# A nanobody on the helical face of a Tsi6 domain

The surface this nanobody covers belongs to a Tsi6 domain-containing protein from Gammaproteobacteria. It is built from helices, with small nonpolar patches set among charged and polar side chains.

Target sequence: MNKQSYTAMDYIENALGVIQERKSIHPSFSLYNMAGKQVAYVRDILTGKNKDKSKLHTLNLGAMAAKEFETTDEELARHLSNVNYIASQMAQGLKVILPHEQDNEYLKRQKRYRN

Starting nanobody: EVQLVESGGGLVQPGGSLRLSCAASGFALSGFKWIGWVRRAPGKGEELVARIFTRYGTTSYADSVKGRFTISADISKNTAYLQMNSLRVEDTAVYYCAKLSAGFYDDDFTVDYWGQGTLVTVSS

Modelled complex:
């Protein structure tokens, strides 16, 4: 999939898919349930299904990524970090910059220097 | 626009085999997608028969079809398959390809997009 077409919803849906796959193998591991509920909450805020944004400030997706998964499940850690990046901006009322958009200037520079 | 187009249904004798195909367009099967097959038999509700997580090929099956059905995905063709072996009369149903959303309440899935369905009839 072309990253330039990625939306906030794409990051969220991808994270949910990975979490569900991990749960399908280890259904009793409570961190997968916790991560899933938090990411699903972010989805519901983004779509307007839930209008109570107050819990955006209480999410610990970033801590789970860095402290629980970074060394044990690096792919899941990356997905949770991306959702955390999106959710933290939503919590502050910011216009969301997507994770791949941070690298946009790098990619533009690479194209220029090739010519 | 997301589209799922099924093919391969038909009439088959008990004990026979069919292979269903589901060509996806509007999204890539590469990546972190759950794709599955849901069937609806006359007078019965919907049953999630099989699903696959396309990133790793992780699968699960309804107890009614374990050992007889195999779901797979060919990323290069953006197509999912359901190989159905040892078919029984009770497998008669319309089979739908589905793109699934992960649910976290009671491990349920919801269907994001349905195909049109393909009829499988198992009878002598």
């Amino acid at each position: 999939m072309n990253k330039q077409s990625y939306t906030a919803m794409d990051y969220i849906e991808n994270a949910l898919g990975v979490i569900q796959e991990r749960k399908s193998i280890h259904p009793s591991f409570s961190l997968y349930n916790m991560a899933g509920k938090q990411v699903a909450y972010v989805r519901d805020i983004l779509t307007g299904k839930n209008k109570d944004k107050s819990k955006l400030h209480t999410l610990n997706l970033g801590a789970m990524a860095a402290k629980e998964f970074e060394t044990t499940d690096e792919e899941l850690a990356r997905h949770l970090s991306n959702v955390n990046y999106i959710a933290s901006q939503m919590a502050q009322g910011l216009k969301v910059i997507l994770p791949h958009e941070q690298d946009n200037e790098y990619l533009k520079r690479q194209k220029r220097y090739r010519n | 626009e997301v589209q799922l187009v099924e093919s391969g249904g038909g009439l088959v004798q008990p004990g026979g085999s069919l292979r269903l195909s589901c060509a996806a367009s509007g999204f890539a099967l590469s990546g972190f997608k759950w794709i599955g097959w849901v069937r609806r038999a006359p007078g019965k509700g919907e049953e999630l028969v099989a699903r696959i997580f396309t990133r790793y090929g992780t699968t699960s099956y309804a107890d009614s079809v374990k050992g007889r059905f195999t779901i797979s995905a060919d990323i290069s063709k953006n197509t999912a398959y359901l190989q159905m072996n040892s078919l029984r009369v009770e497998d008669t149903a319309v089979y739908y390809c589905a793109k699934l959303s992960a649910g976290f309440y009671d491990d349920d899935f919801t269907v994001d997009y349905w195909g049109q369905g393909t009829l499988v009839t198992v009878s002598s």

All structures and changes in binding described here come from computation, not experiment. Residues are numbered sequentially along each chain, without an antibody numbering scheme. Every substitution is in the binder, and each variant is made from and compared with the running best.

## CDR2 around target Glu21

The predicted effect of p.Phe53Pro is unfavorable for binding. Binder Phe53 lies against target Gly17, Val18 and Glu21, where glycine's lack of a side chain leaves room for a ring. The proline variant cannot be placed reliably, perhaps because it loses this cover and constrains the loop. The starting design stays.

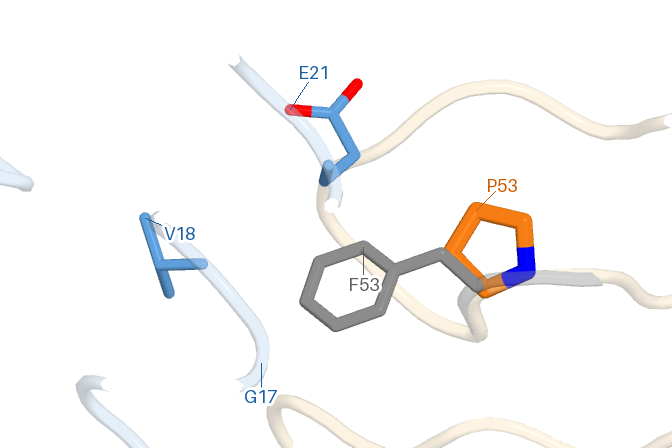
The p.Phe53Pro variant laid onto the earlier pose, with the old side chain gray, the new one orange, and target Gly17, Val18 and Glu21 blue. These views use one predicted model apiece and draw its polar contacts as dashes; some don't hold up in repeat predictions, and the text doesn't count them.

In the model, p.Tyr56Ser seems to help binding greatly. Binder Tyr56 rests on target Glu21 and hydrogen-bonds to Glu75, whereas serine bonds directly to Glu21. A short hydroxyl side chain may serve this carboxylate without having to fit a ring beside it. This variant becomes the running best.

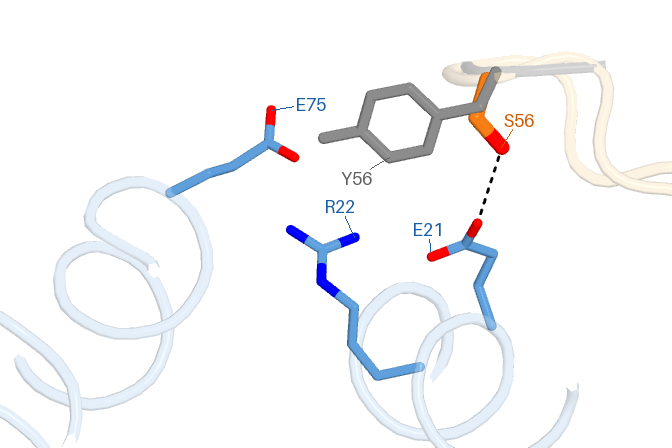
The p.Tyr56Ser substitution beside target Glu21, Arg22 and Glu75.

The p.Thr58Ser change is predicted to hurt binding severely. Binder Thr58 both hydrogen-bonds to target Glu21 and packs against it. Serine keeps the hydroxyl, yet the pose becomes uncertain, suggesting that threonine's methyl group supplies packing or orients the bond. Threonine stays.

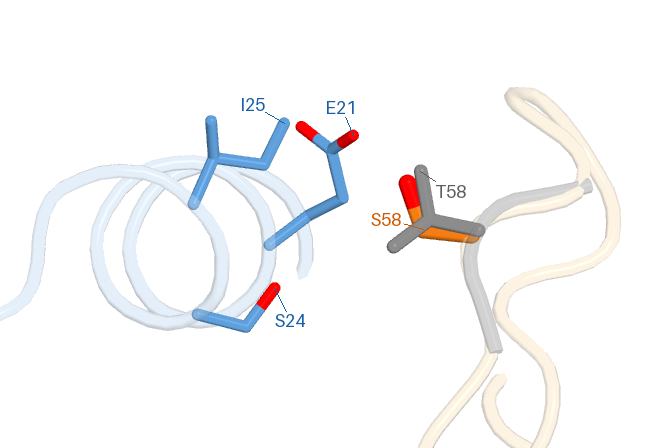
The p.Thr58Ser variant on the earlier pose, near target Glu21, Ser24 and Ile25.

## The flanks at target Glu75 and Lys37

Once p.Ser30Met + p.Phe32Gln is introduced, the nanobody is expected to bind far more weakly. Binder Ser30 only grazes target Met1, but binder Phe32 nestles among target Asn14, Val18, Glu75 and His79. No dependable complex emerges, and the pair is dropped. Trading the ring for a flexible amide is a plausible cause, although methionine may contribute.

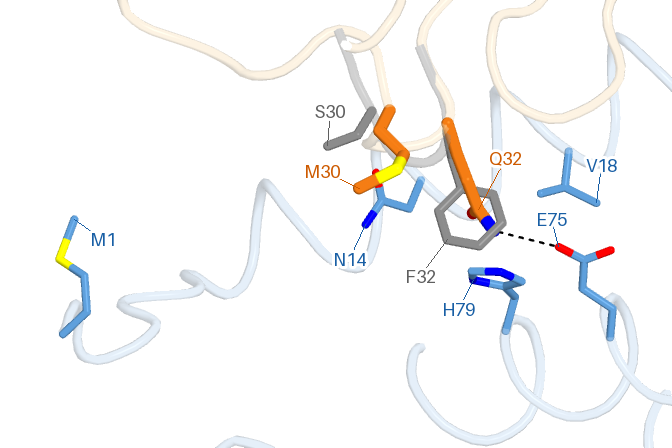
The p.Ser30Met + p.Phe32Gln pair with target Met1, Asn14, Val18, Glu75 and His79.

The computed effect of p.Arg55Phe + p.Thr58Ser is strongly unfavorable. Binder Arg55 forms a salt bridge with target Glu75 that phenylalanine cannot make, and the variant's placement is unresolved. Because p.Thr58Ser already fares badly alone, the cost of losing arginine remains unknown. Neither substitution is kept.

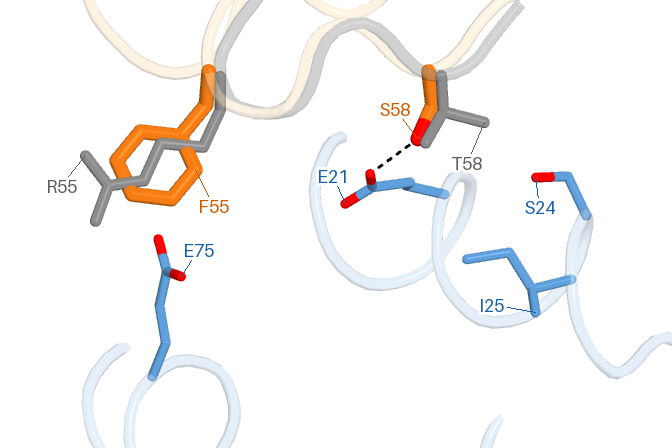
The p.Arg55Phe + p.Thr58Ser pair with target Glu21, Ser24, Ile25 and Glu75.

As modelled, p.Ser101Tyr + p.Tyr105Asp seems to hurt binding badly. Binder Ser101 brushes target Glu13, while binder Tyr105 leans on target Lys37. Aspartate might be expected to attract that lysine, but no convincing pose results. Lost ring packing or added bulk at binder position 101 could be responsible, and the running best stands.

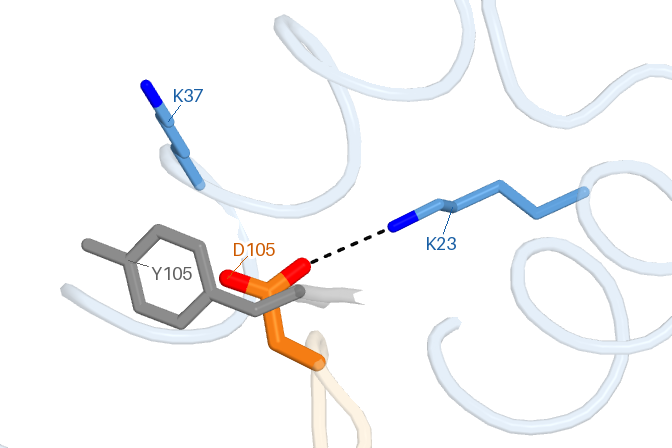
The p.Tyr105Asp substitution near target Lys23 and Lys37.

The p.Phe32Leu + p.Tyr105Lys change sharply hurts predicted binding. Leucine lacks the flat face that binder Phe32 offers target Val18 and His79, and the new lysine could repel target Lys37. With the geometry in doubt, neither explanation can be singled out. Both rings stay.

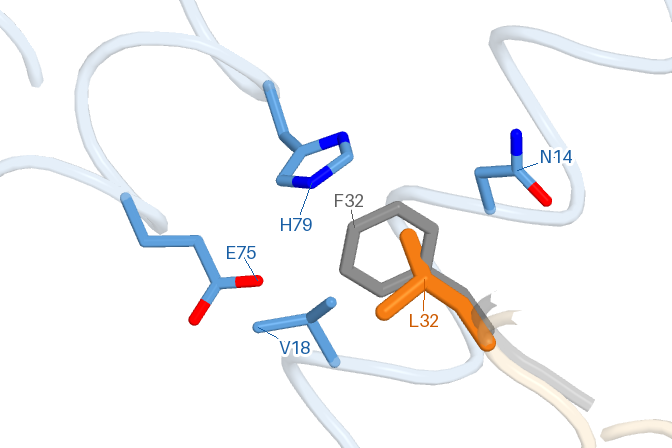
The p.Phe32Leu substitution among target Asn14, Val18, Glu75 and His79.

## CDR3 near target Leu16, with CDR1 alongside

Once p.Lys33Tyr + p.Phe104Ile is introduced, the nanobody becomes a weaker binder in the model. Binder position 33 exchanges a glancing contact with target Met1 for one with Asn14. Binder Phe104 sits against target Lys37 and Ala40 in the running best, whereas Ile104 makes a backbone hydrogen bond to target Lys23. The contacts do not show which substitution is costly, and neither is kept.

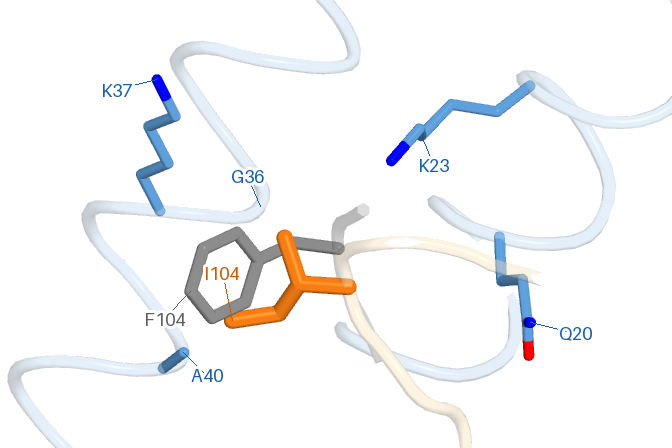
The p.Phe104Ile substitution with target Gln20, Lys23, Gly36, Lys37 and Ala40.

For p.Ala102Asp, the predicted effect is highly unfavorable. The methyl group of binder Ala102 touches target Leu16 and Gln20. Aspartate yields no trustworthy pose, probably because burying a charge beside leucine means shedding water without compensation. It is set aside.

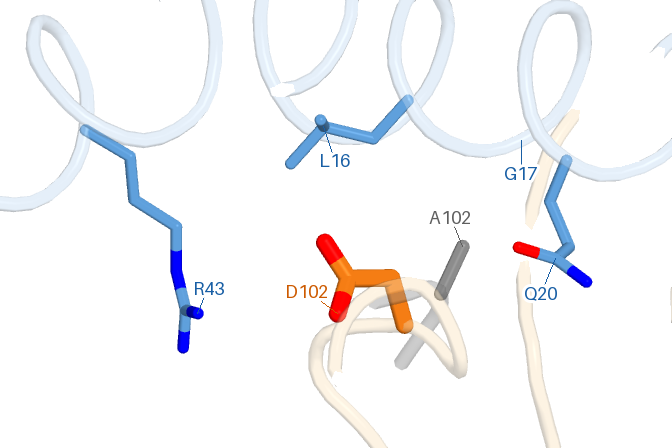
The p.Ala102Asp substitution near target Leu16, Gly17, Gln20 and Arg43.

By computation, p.Phe32Tyr + p.Ala102Trp seems to help binding. Binder Tyr32 preserves ring packing against target Asn14, Val18 and His79 while adding hydrogen bonds to Glu75 and His79. Binder Trp102 covers target Leu16 and Gln20 and reaches on to Ile19 and Gly36. Either the added bonds or the broader cover could explain the gain, and both substitutions enter the running best.

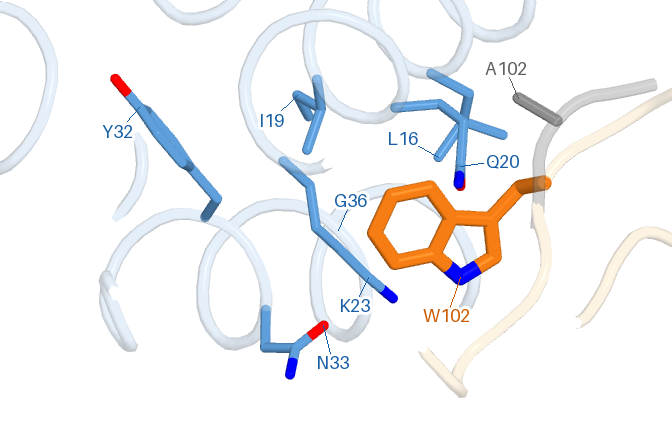
The p.Ala102Trp substitution with target residues including Leu16, Ile19, Gln20 and Gly36.

The p.Phe104Gly change helps predicted binding. Binder Phe104 gives up its packing with target Lys37 and Ala40 and its backbone bond to Lys23, while glycine makes a backbone-to-backbone hydrogen bond with Lys37. Binder Trp102 now meets target Lys23, and binder Tyr105 settles against target Lys37. Glycine's small size and flexibility may let the loop fit more closely, and it is carried forward.

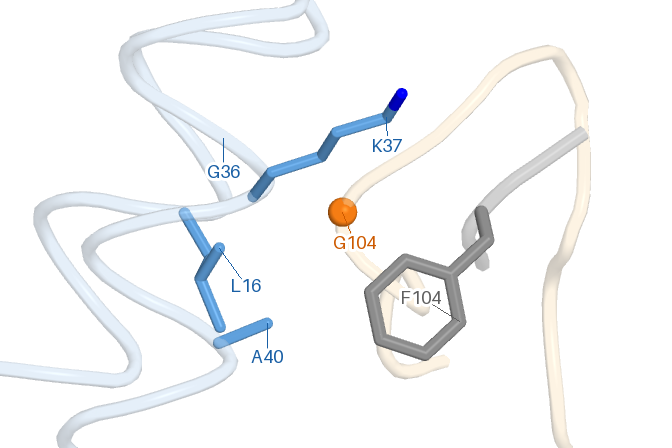
The p.Phe104Gly substitution, with the old binder laid onto the new pose, near target Leu16, Gly36, Lys37 and Ala40.

## The rings around target Val18

With p.Tyr32Thr + p.Asp106Ile introduced, expected binding becomes much weaker. Threonine is probably too short to reproduce binder Tyr32's packing and its bonds to target Glu75 and His79. Binder Asp106 only skims target Gln20, Lys23 and Asn33, though its charge could still matter. The variant has no well-defined pose and is discarded.

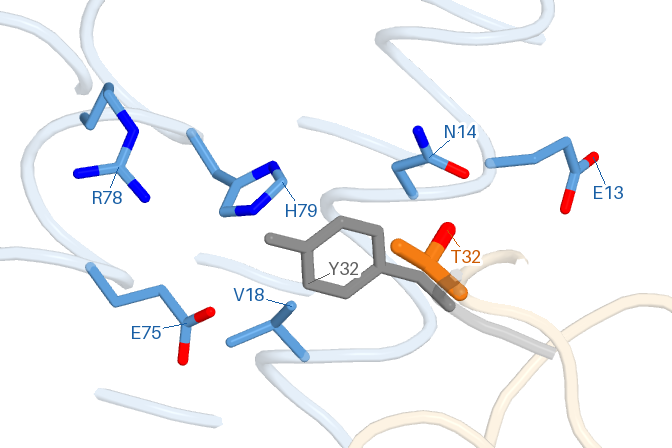
The p.Tyr32Thr substitution on the earlier pose, with target residues including Asn14, Val18, Glu75 and His79.

The modelled effect of p.Phe53Gly is very unfavorable. Glycine retains none of the ring's steady contact with target Gly17, Val18 and Glu21. The pose shifts, and binder Tyr32 loses its hydrogen bonds to target Glu75 and His79, along with its His79 packing. Binder Phe53 thus appears to position a neighbouring loop as well as its own, and it stays.

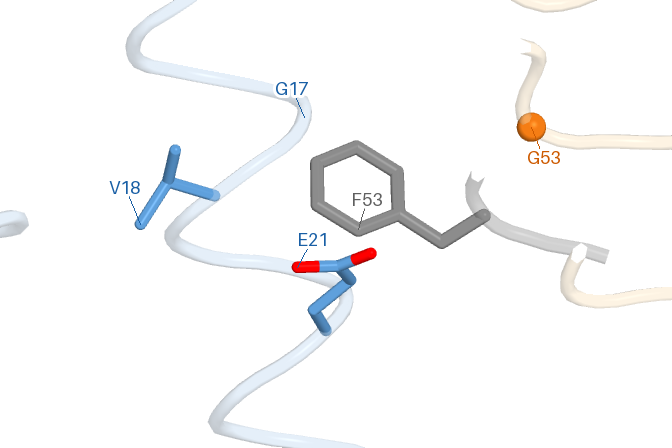
The p.Phe53Gly substitution opposite target Gly17, Val18 and Glu21.

In the prediction, p.Tyr32Asp + p.Gly104Glu seems to hurt binding greatly. Aspartate removes the ring and could repel target Glu75, while glutamate may disturb binder Gly104's backbone bond to target Lys37. The complex is too uncertain to confirm either idea, and the pair is not retained.

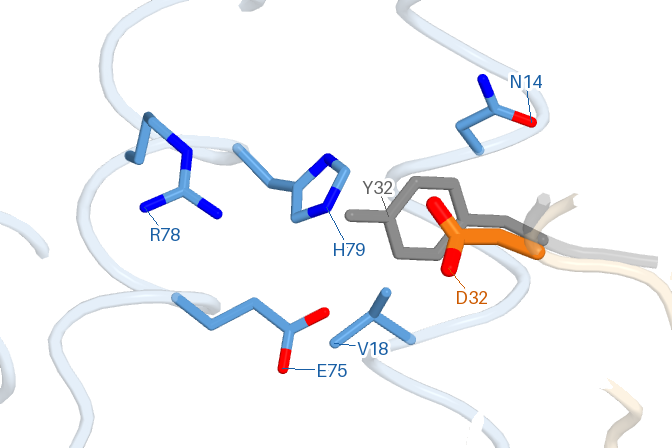
The p.Tyr32Asp substitution among target Asn14, Val18, Glu75, Arg78 and His79.

The p.Phe53Trp change is computed to hurt binding severely. Although tryptophan is aromatic, the variant finds no reliable placement. Together with the proline and glycine results, this suggests that the patch at target Gly17, Val18 and Glu21 suits a ring of phenylalanine's size. The running best is unchanged.

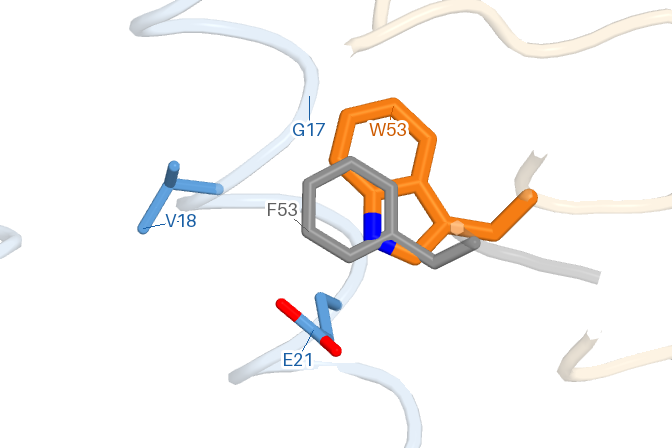
The p.Phe53Trp substitution beside target Gly17, Val18 and Glu21.

## CDR3 along target Arg43

Once p.Trp102Pro + p.Thr110Ser is introduced, the nanobody is predicted to bind more tightly. Binder Pro102 keeps the packing against target Leu16 and Gln20 and a backbone hydrogen bond to Arg43, but relinquishes Ile19, Lys23 and Gly36. Binder position 110 has no persistent target contact before or after.

Elsewhere, binder Tyr105 gains a hydrogen bond to the backbone of target Tyr41 and packing against Asp44, and the backbone of binder Asp106 bonds to target Lys23. Proline may hold the loop in a shape that favors these contacts, although an indirect contribution from serine cannot be excluded. Both substitutions are kept.

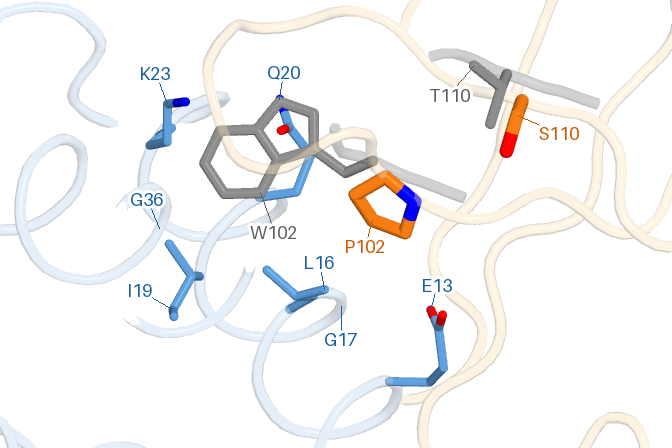
The p.Trp102Pro + p.Thr110Ser pair with target residues including Leu16, Ile19, Gln20 and Lys23.

## The whole interface

The best design overall carries p.Phe32Tyr + p.Tyr56Ser + p.Ala102Pro + p.Phe104Gly + p.Thr110Ser relative to the start. Its predicted binding is far better, and its interface is modelled with confidence.

Final nanobody: EVQLVESGGGLVQPGGSLRLSCAASGFALSGYKWIGWVRRAPGKGEELVARIFTRSGTTSYADSVKGRFTISADISKNTAYLQMNSLRVEDTAVYYCAKLSPGGYDDDFSVDYWGQGTLVTVSS

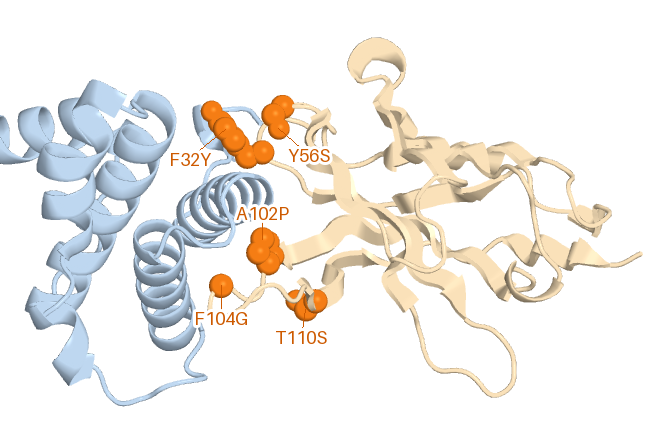
The final complex, with the target pale blue, the binder pale orange, and side chains that differ from the start as orange spheres.

The predictions favor two fitted binder rings around target Val18: phenylalanine at 53, and an aromatic at 32, where tyrosine can also bond to target Glu75 and His79. Target Glu21 is best served by short hydroxyl side chains, binder Ser56 and Thr58. Binder Trp34, never varied, covers target Gly17, Gln20 and Glu21, while binder Arg55 pairs with target Glu75.

In the binder's CDR3, they favor an uncharged residue at 102 against target Leu16, glycine at 104 and tyrosine at 105, with loop fit apparently counting for more than bulk. They argue against resizing Phe53, trimming Thr58 or placing aspartate at 102 and, on the evidence of paired substitutions only, against removing the rings at 32 and 105.